The target was enterobactin synthase component D.

Target sequence: MKTRFSFIDLTLPTVTQRIIVTHYDVNTLESEDLLILPHYQTLVRAVPQRKAEHLAGRLAAREALRGLNCEARLLAVGSHRQPLWPEGIIGSISHTASLALAAVAKDSGRLCGLGIDIESVLSSKQTEEIIDGVIQREEYALLRQATLSVEEALTIIFSAKESLFKALFRHVGEYFEFSAAHITMLSPQTQRFTLQLVQPLTATLPAGMTFNGQWHYLDGKIVTLIRF

Starting minibinder sequence: MNQREKLERVSGIQKEVFEILREKLGVEILASSVEEEENGNFLLKIIYEVDGEIDEKEVRFDPETITPEALLILLVKAIFGLD

Modelled complex:
Amino acid sequence: MKTRFSFIDLTLPTVTQRIIVTHYDVNTLESEDLLILPHYQTLVRAVPQRKAEHLAGRLAAREALRGLNCEARLLAVGSHRQPLWPEGIIGSISHTASLALAAVAKDSGRLCGLGIDIESVLSSKQTEEIIDGVIQREEYALLRQATLSVEEALTIIFSAKESLFKALFRHVGEYFEFSAAHITMLSPQTQRFTLQLVQPLTATLPAGMTFNGQWHYLDGKIVTLIRF
Amino acid sequence: MNQREKLERVSGIQKEVFEILREKLGVEILASSVEEEENGNFLLKIIYEVDGEIDEKEVRFDPETITPEALLILLVKAIFGLD
């Protein structure tokens, strides 16, 4: 499959997080391309787009691991279809139709997490369809941003909550709904946001706990990052 | 030079230049991205803060010939309008 890499660097208070971007074209996918994946048999029935985005995500993850001075490898899949990161590594993968993103960091041995997500800006129709499933009444005031459309604001919030889910999944181990966290700050000037848990998820993730993140524009799409 | 080698080379140069911008010129890089254009040039985009103001700039360069000094000059011209 034809691919090329790029990267995004997002400055956090104590560290810069790199996101590796794989640009890919599903029309260049050959069936032999999947044979490098340890779990290629799980993909044999997938449609071409699913095959391509999965491969591109694994290629992005391998490139991210090289940048961290880790043994760079193509990651297998776990029982919850999650990537199986090397010991001492946390990571996250996200895709769109032509881009696959990966980020990795060292596991600090404390409550730490890393989540990334990429989304196309929602249409007005898509916004109407999903808004009540993504945000609660308490969050509606944050959709009224002077420099953001409602569609843009909702896309950022949706993606932020997806990134939070990915960052917390290693600690929670199960699904939790969008309503488990509220957006409490959205700053278009700094491209930063804050999510707050409104219910406890575990003994170490109580209600009221906050998570800071950022968004970035990539090819007219919105990328969100949460790292703690 | 393959694309991975170009990205690694540019990543090292970028890290050096961003440190100079921060330490010597008071320019804080808040976000950046690097991609290769069809003509083989790299497009570097930055979001930065200087003197409490946030702005965005982009520069283009040949990843195979770029030096830390040349990239620094490109960014200083873009940030401070010295072209």
């Amino acid at each position: 499959m034809k691919t090329r890499f790029s990267f995004i660097d997002l400055t956090l208070p104590t560290v810069t997080q790199r996101i590796i971007v794989t640009h890919y074209d599903v029309n260049t996918l050959e069936s032999e391309d999947l044979l490098i994946l340890p779990h290629y048999q799980t993909l044999v029935r997938a449609v071409p787009q699913r095959k391509a985005e999965h491969l591109a995500g694994r290629l992005a993850a391998r490139e991210a691991l090289r940048g961290l001075n880790c043994e760079a490898r193509l990651l297998a899949v776990g029982s919850h279809r999650q990537p199986l990161w090397p010991e001492g590594i946390i990571g996250s993968i996200s895709h769109t139709a032509s881009l696959a993103l990966a980020a990795v960091a060292k596991d600090s041995g404390r409550l730490c997490g890393l989540g990334i997500d990429i989304e196309s800006v929602l249409s007005s129709k898509q916004t109407e369809e999903i808004i009540d499933g993504v945000i609660q009444r308490e969050e509606y005031a944050l959709l009224r941003q002077a420099t953001l459309s409602v569609e843009e604001a909702l896309t950022i919030i949706f993606s932020a909550k997806e990134s939070l889910f990915k960052a917390l999944f290693r600690h929670v181990g199960e699904y939790f709904e969008f309503s488990a966290a509220h957006i409490t700050m959205l700053s278009p000037q700094t491209q930063r946001f804050t999510l707050q848990l409104v219910q406890p998820l575990t003994a170490t993730l109580p209600a009221g706990m906050t998570f800071n993140g950022q968004w970035h524009y990539l090819d007219g799409k919105i990328v969100t990052l949460i790292r703690f | 030079m393959n694309q991975r080698e170009k990205l690694e080379r540019v990543s090292g140069i970028q890290k050096e230049v961003f440190e100079i911008l921060r330490e010597k010129l008071g320019v804080e890089i808040l976000a950046s991205s690097v991609e290769e254009e069809e003509n083989g040039n790299f497009l570097l985009k930055i979001i930065y803060e200087v003197d409490g103001e946030i702005d965005e700039k982009e520069v283009r360069f040949d990843p195979e010939t770029i030096t830390p000094e040349a990239l620094l000059i490109l960014l200083v011209k873009a940030i401070f309008g010295l072209d």

Every structure and outcome here is a computed view of the interface, not a laboratory measurement.

The first mutant combined Ser11Val with Ser32Arg and ranked far worse than the starting design, which remained the incumbent. Ser11, in the binder's first helix, had hydrogen-bonded to target Arg18, and Ser32, in its first strand, had paired backbone to backbone with target Asp9. The mutant could not be placed reliably on the target, leaving the cause unresolved.

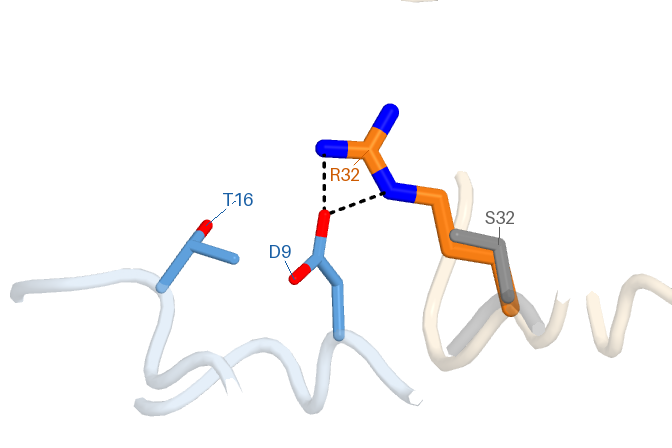
Ser32Arg is shown with target Asp9 and Thr16, the old side chain in gray, the new one in orange and target residues in blue. Here and below, any dashes link polar atoms that lie close in one sampled model; the description keeps to bonds found in a majority of the models.

Gln3Asn with Ile47Phe was superior by the score and became the incumbent. Binder Asn3 kept the hydrogen bond to the backbone of target Phe5. On the second strand, where Ile47 had only grazed target Gln191 and His216, the larger Phe47 lay against target Thr190 and Gln191. Binder Leu7 also gained contact with target Ser6. Fuller packing may explain the gain, although neither substitution was tested alone.

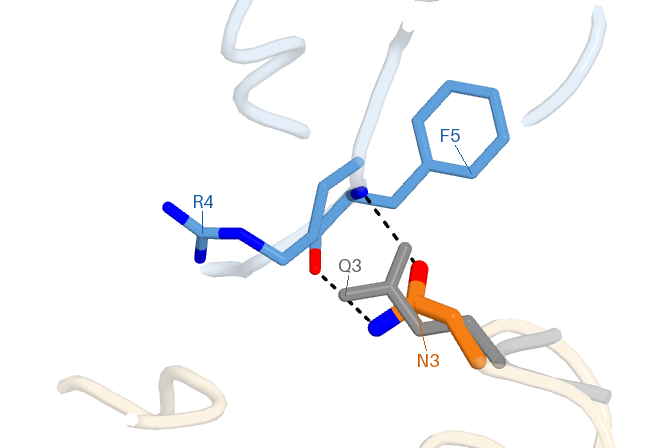
Gln3Asn is shown with target Arg4 and Phe5.

Predicted binding was far weaker for Asn3Val with Leu30Asn. Binder Asn3 had bonded to the backbone of target Phe5, and the Leu30 backbone to target Thr11 and Gln214. No dependable binding mode emerged. A valine side chain cannot form hydrogen bonds, which may have contributed.

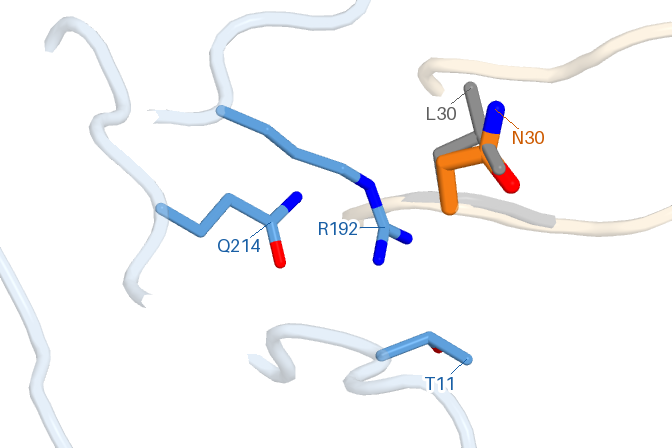
Leu30Asn, overlaid on the earlier design's pose, is shown with target Thr11, Arg192 and Gln214.

Arg4Asn with Leu7Arg was strongly disfavored by the calculation. Binder Arg4 had formed a salt bridge with target Glu63, while Leu7 had rested on target Phe5, Ser6 and Phe7. The mutant's position on the target was uncertain. Removing an ion pair while bringing a charge to an aromatic patch plausibly unsettled the helix's fit.

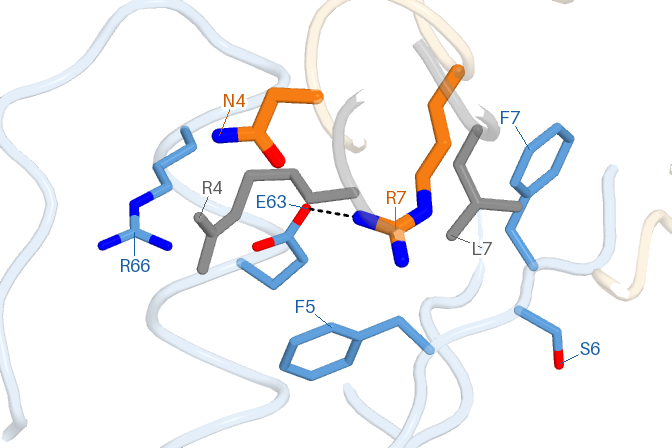
Leu7Arg and Arg4Asn are shown with target Phe5, Ser6, Phe7, Glu63 and Arg66.

Leu7Thr alone ranked worse than the incumbent. Threonine still reached target Phe7 but no longer Phe5 or Ser6. Binder Ser11 also lost contact with target Phe7, and Gln14 its hydrogen bond to target Asp9. The shorter, more polar side chain probably covered the aromatic patch less well.

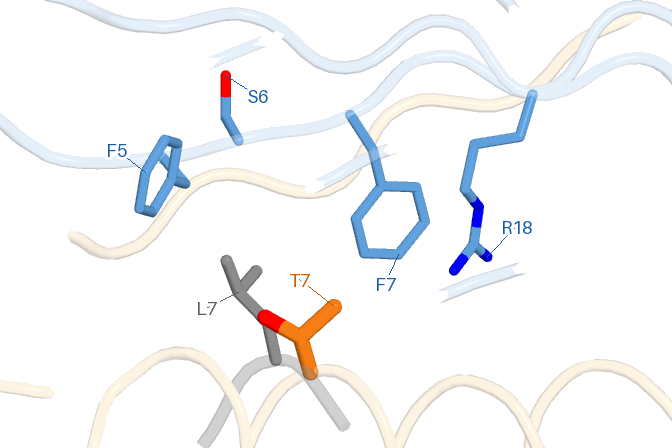
Leu7Thr is shown with target Phe5, Ser6, Phe7 and Arg18.

The mutant carrying Asn3Glu and Phe47Ile was far inferior by the score. Binder Glu3 retained the bond to the backbone of target Phe5, but Ile47 gave up the close fit against target Thr190 and Gln191. Binder Leu7 and Ser11 lost contact with target Ser6 and Phe7, respectively. This mutant differed from the starting design only at position 3 yet trailed the incumbent by more, suggesting that glutamate carried a cost of its own.

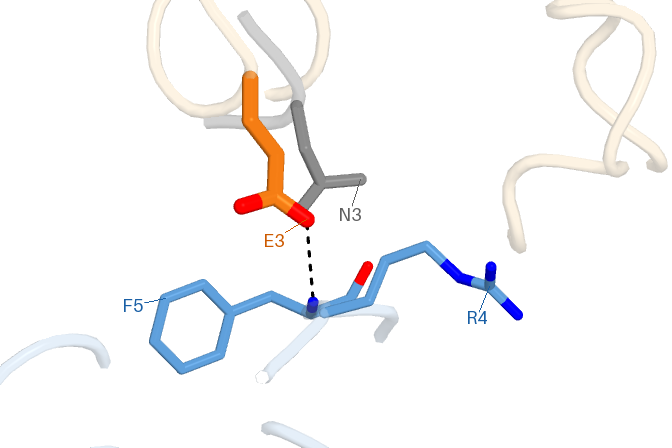
Asn3Glu is shown with target Arg4 and Phe5.

Together, Gln14Glu and Phe42Tyr were expected to hurt. Binder Glu14 stayed against target Phe7, but the hydrogen bond to target Asp9 gave way to two neighboring negative charges. Binder position 42, on the second strand, made no persistent target contact with either side chain, so repulsion at position 14 seemed the likelier cause.

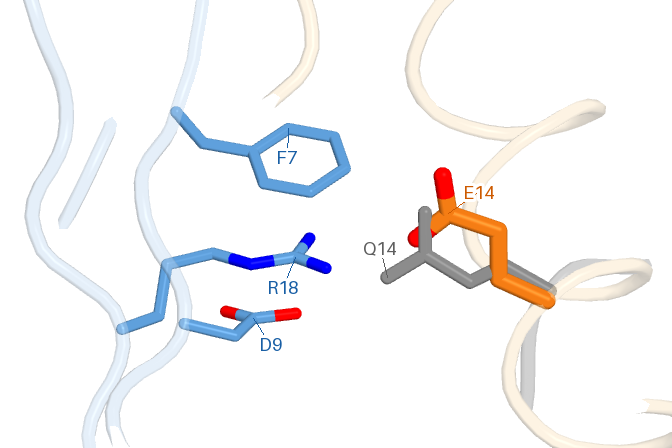
Gln14Glu is shown with target Phe7, Asp9 and Arg18.

Leu7Trp with Gln14Val gave much weaker predicted binding. Tryptophan touched the same target residues as leucine, whereas Val14 lost hold of target Phe7 and Asp9. Binder Asn3 also disengaged from target Phe5, and binder Arg4 no longer lay against target Glu63. The bulky indole may have displaced the start of the helix, but its effect could not be separated from that of Val14.

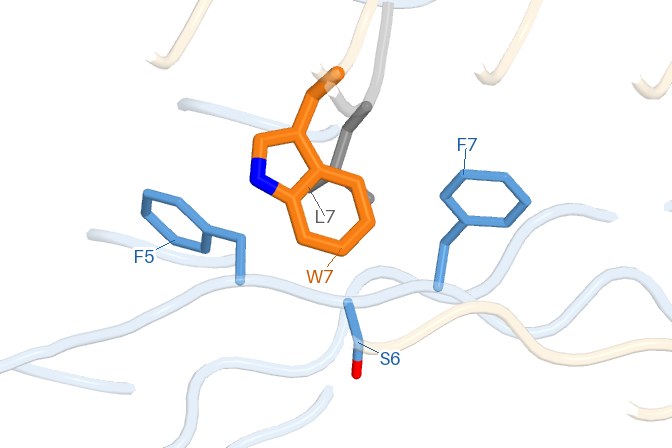
Leu7Trp is shown with target Phe5, Ser6 and Phe7.

The single substitution Glu35Asp ranked far better and was carried forward. Glu35, on the binder's first strand, had only brushed target Arg4, Ser6 and His23. Asp35 formed a salt bridge with target Arg4 and settled against Ser6. Because the charge was unchanged, the gain probably came from the shorter side chain placing its carboxylate more suitably.

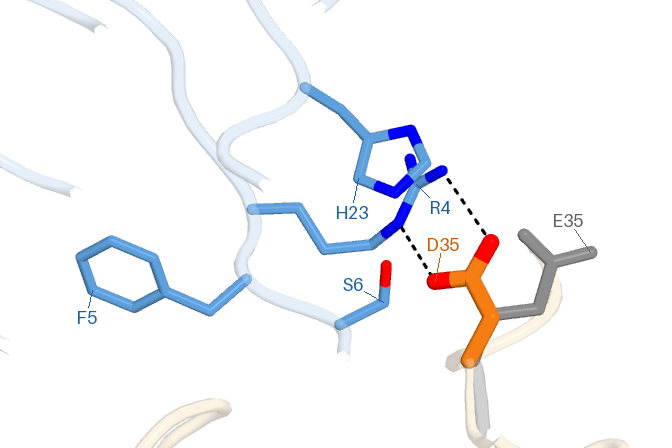
Glu35Asp is shown with target Arg4, Phe5, Ser6 and His23.

Arg4Asp with Ala31Gly was disfavored by the calculation. Reversing the charge at binder position 4 removed a positive charge from beside target Arg62 and Arg66, but replaced the salt bridge to target Glu63 with likely repulsion. Binder Gly31, like alanine, made only marginal contact, though its flexibility may have loosened the first strand.

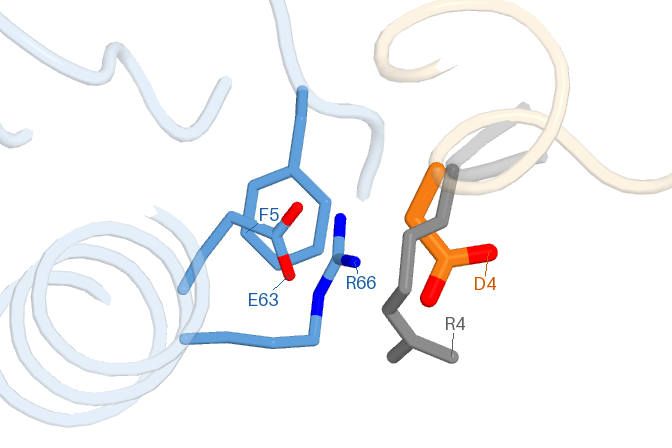
Arg4Asp is shown with target Phe5, Glu63 and Arg66.

Gln14Asn with Glu36Ala left the ranking essentially unchanged, and the incumbent was retained. Binder Asn14 lost the hydrogen bond to target Asp9 and merely skimmed Phe7, while binder position 36 stayed in faint contact with target Arg4. The Gln14 contacts therefore appeared dispensable, unless a new backbone bond from binder Leu30 to target Thr11 compensated.

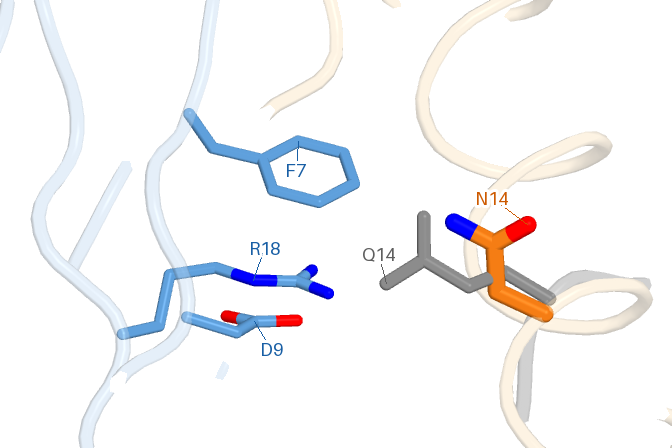
Gln14Asn is shown with target Phe7, Asp9 and Arg18.

Asn3Met with Leu30Ser was expected to hurt substantially. Binder Ser30 preserved the backbone pairing with target Thr11, but Met3 lost the contacts with target Arg4 and Phe5, including the hydrogen bond. Binder Leu7, Ser11 and Gln14 also shed contacts. This was consistent with a polar residue at position 3 anchoring the helix, although losing the leucine side chain may also have mattered.

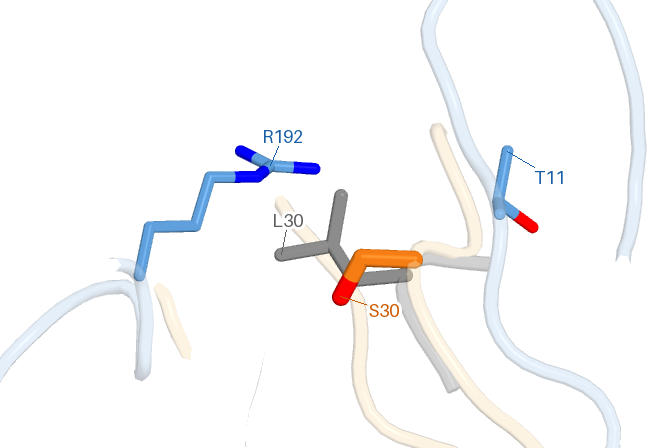
Leu30Ser is shown with target Thr11 and Arg192.

With Glu8Tyr and Ser11Asp, predicted binding was stronger, and this mutant became the incumbent. Binder Glu8 had made no lasting contact, whereas Tyr8 lay against target Phe7 and Glu63 and hydrogen-bonded to the latter. Binder Asp11 turned the hydrogen bond with target Arg18 into a salt bridge. Jointly, these gains apparently outweighed the loss of the Gln14 contacts and the like charges that arose between binder Asp11 and target Asp9, and between binder Lys15 and target Arg18.

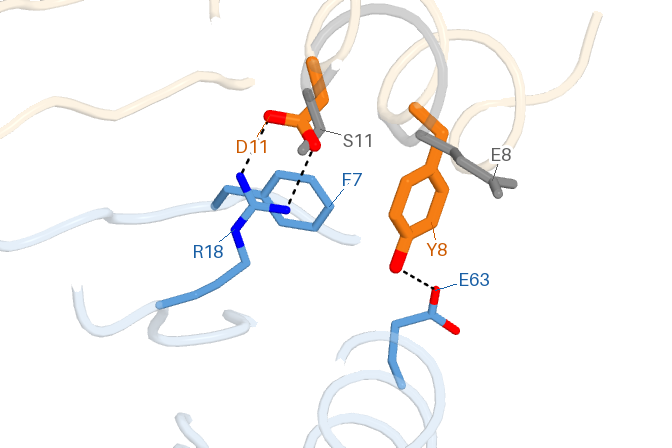
Ser11Asp and Glu8Tyr are shown with target Phe7, Arg18 and Glu63.

Tyr8Gln with Ala31Tyr was inferior by the score. Binder Tyr31 made new packing against target Ile8, Leu10 and His216 and bonded to the backbone of target Tyr217. However, Gln8 lost the contacts with target Phe7 and Glu63, binder Ser33 left target Ile8, and Leu30 lost a bond to target Thr11. The added contacts seemingly did not repay those losses.

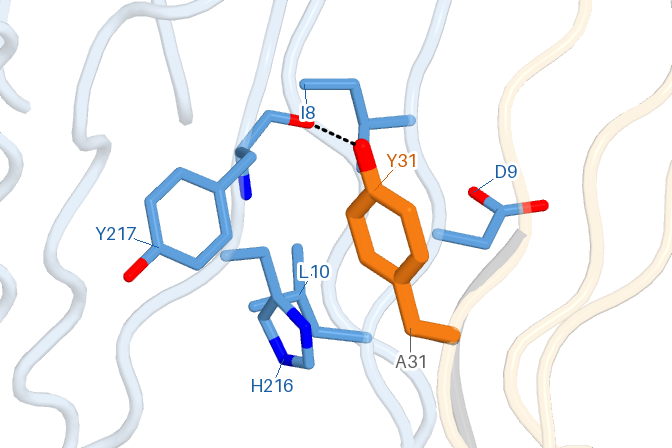
Ala31Tyr is shown with target Ile8, Asp9, Leu10, His216 and Tyr217.

Combining Tyr8Phe and Asp35Ser gave a mutant that ranked worse. Binder Phe8, lacking the hydroxyl, held no stable contact with the target, and Ser35 could not keep the salt bridge to target Arg4. The backbone bond from binder Glu36 to that arginine also disappeared. Either substitution could have been responsible.

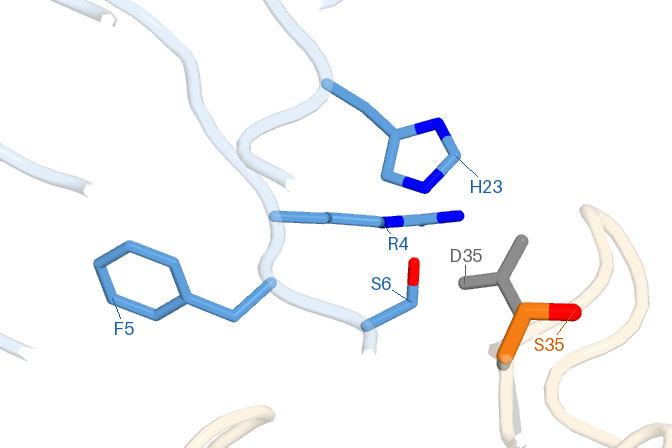
Asp35Ser is shown with target Arg4, Phe5, Ser6 and His23.

The best design overall carried Gln3Asn, Glu8Tyr, Ser11Asp, Glu35Asp and Ile47Phe. It ranked far better than the starting design, and its interface was predicted with confidence.

Final sequence: MNNREKLYRVDGIQKEVFEILREKLGVEILASSVDEEENGNFLLKIFYEVDGEIDEKEVRFDPETITPEALLILLVKAIFGLD

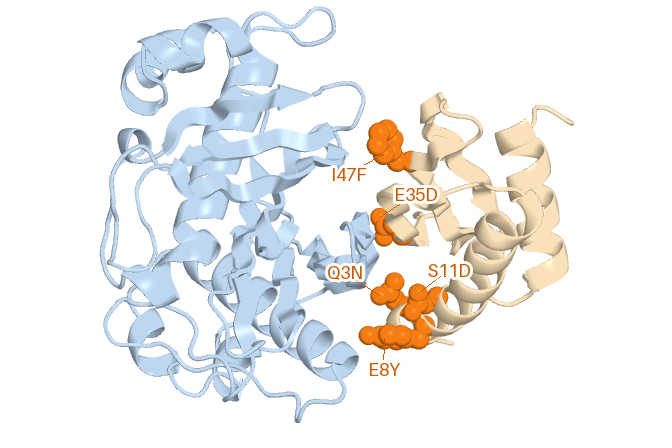
The final complex is shown with the target in pale blue, the binder in pale orange and side chains differing from the start as orange spheres.

The predictions favored a binder whose first strand paired through the backbones of Leu30, Ser32 and Val34 with target Thr11, Asp9 and Phe7, while its first helix covered target Phe5 and Phe7. Single substitutions gave the clearest preferences: aspartate over glutamate at binder position 35, facing target Arg4, and hydrophobic leucine over threonine at position 7. Paired substitutions supported, less directly, a neutral amide at binder position 3 for the backbone of target Phe5, arginine at 4 and tyrosine at 8 for target Glu63, aspartate at 11 for target Arg18, and an aromatic ring at 47 for target Thr190 and Gln191. The predictions disfavored mutants with a charged or very bulky residue at binder position 7, an acid at 3, 4 or 14, a nonpolar residue at 3 or 11, or a small polar residue at 30, although each of these was accompanied by another substitution.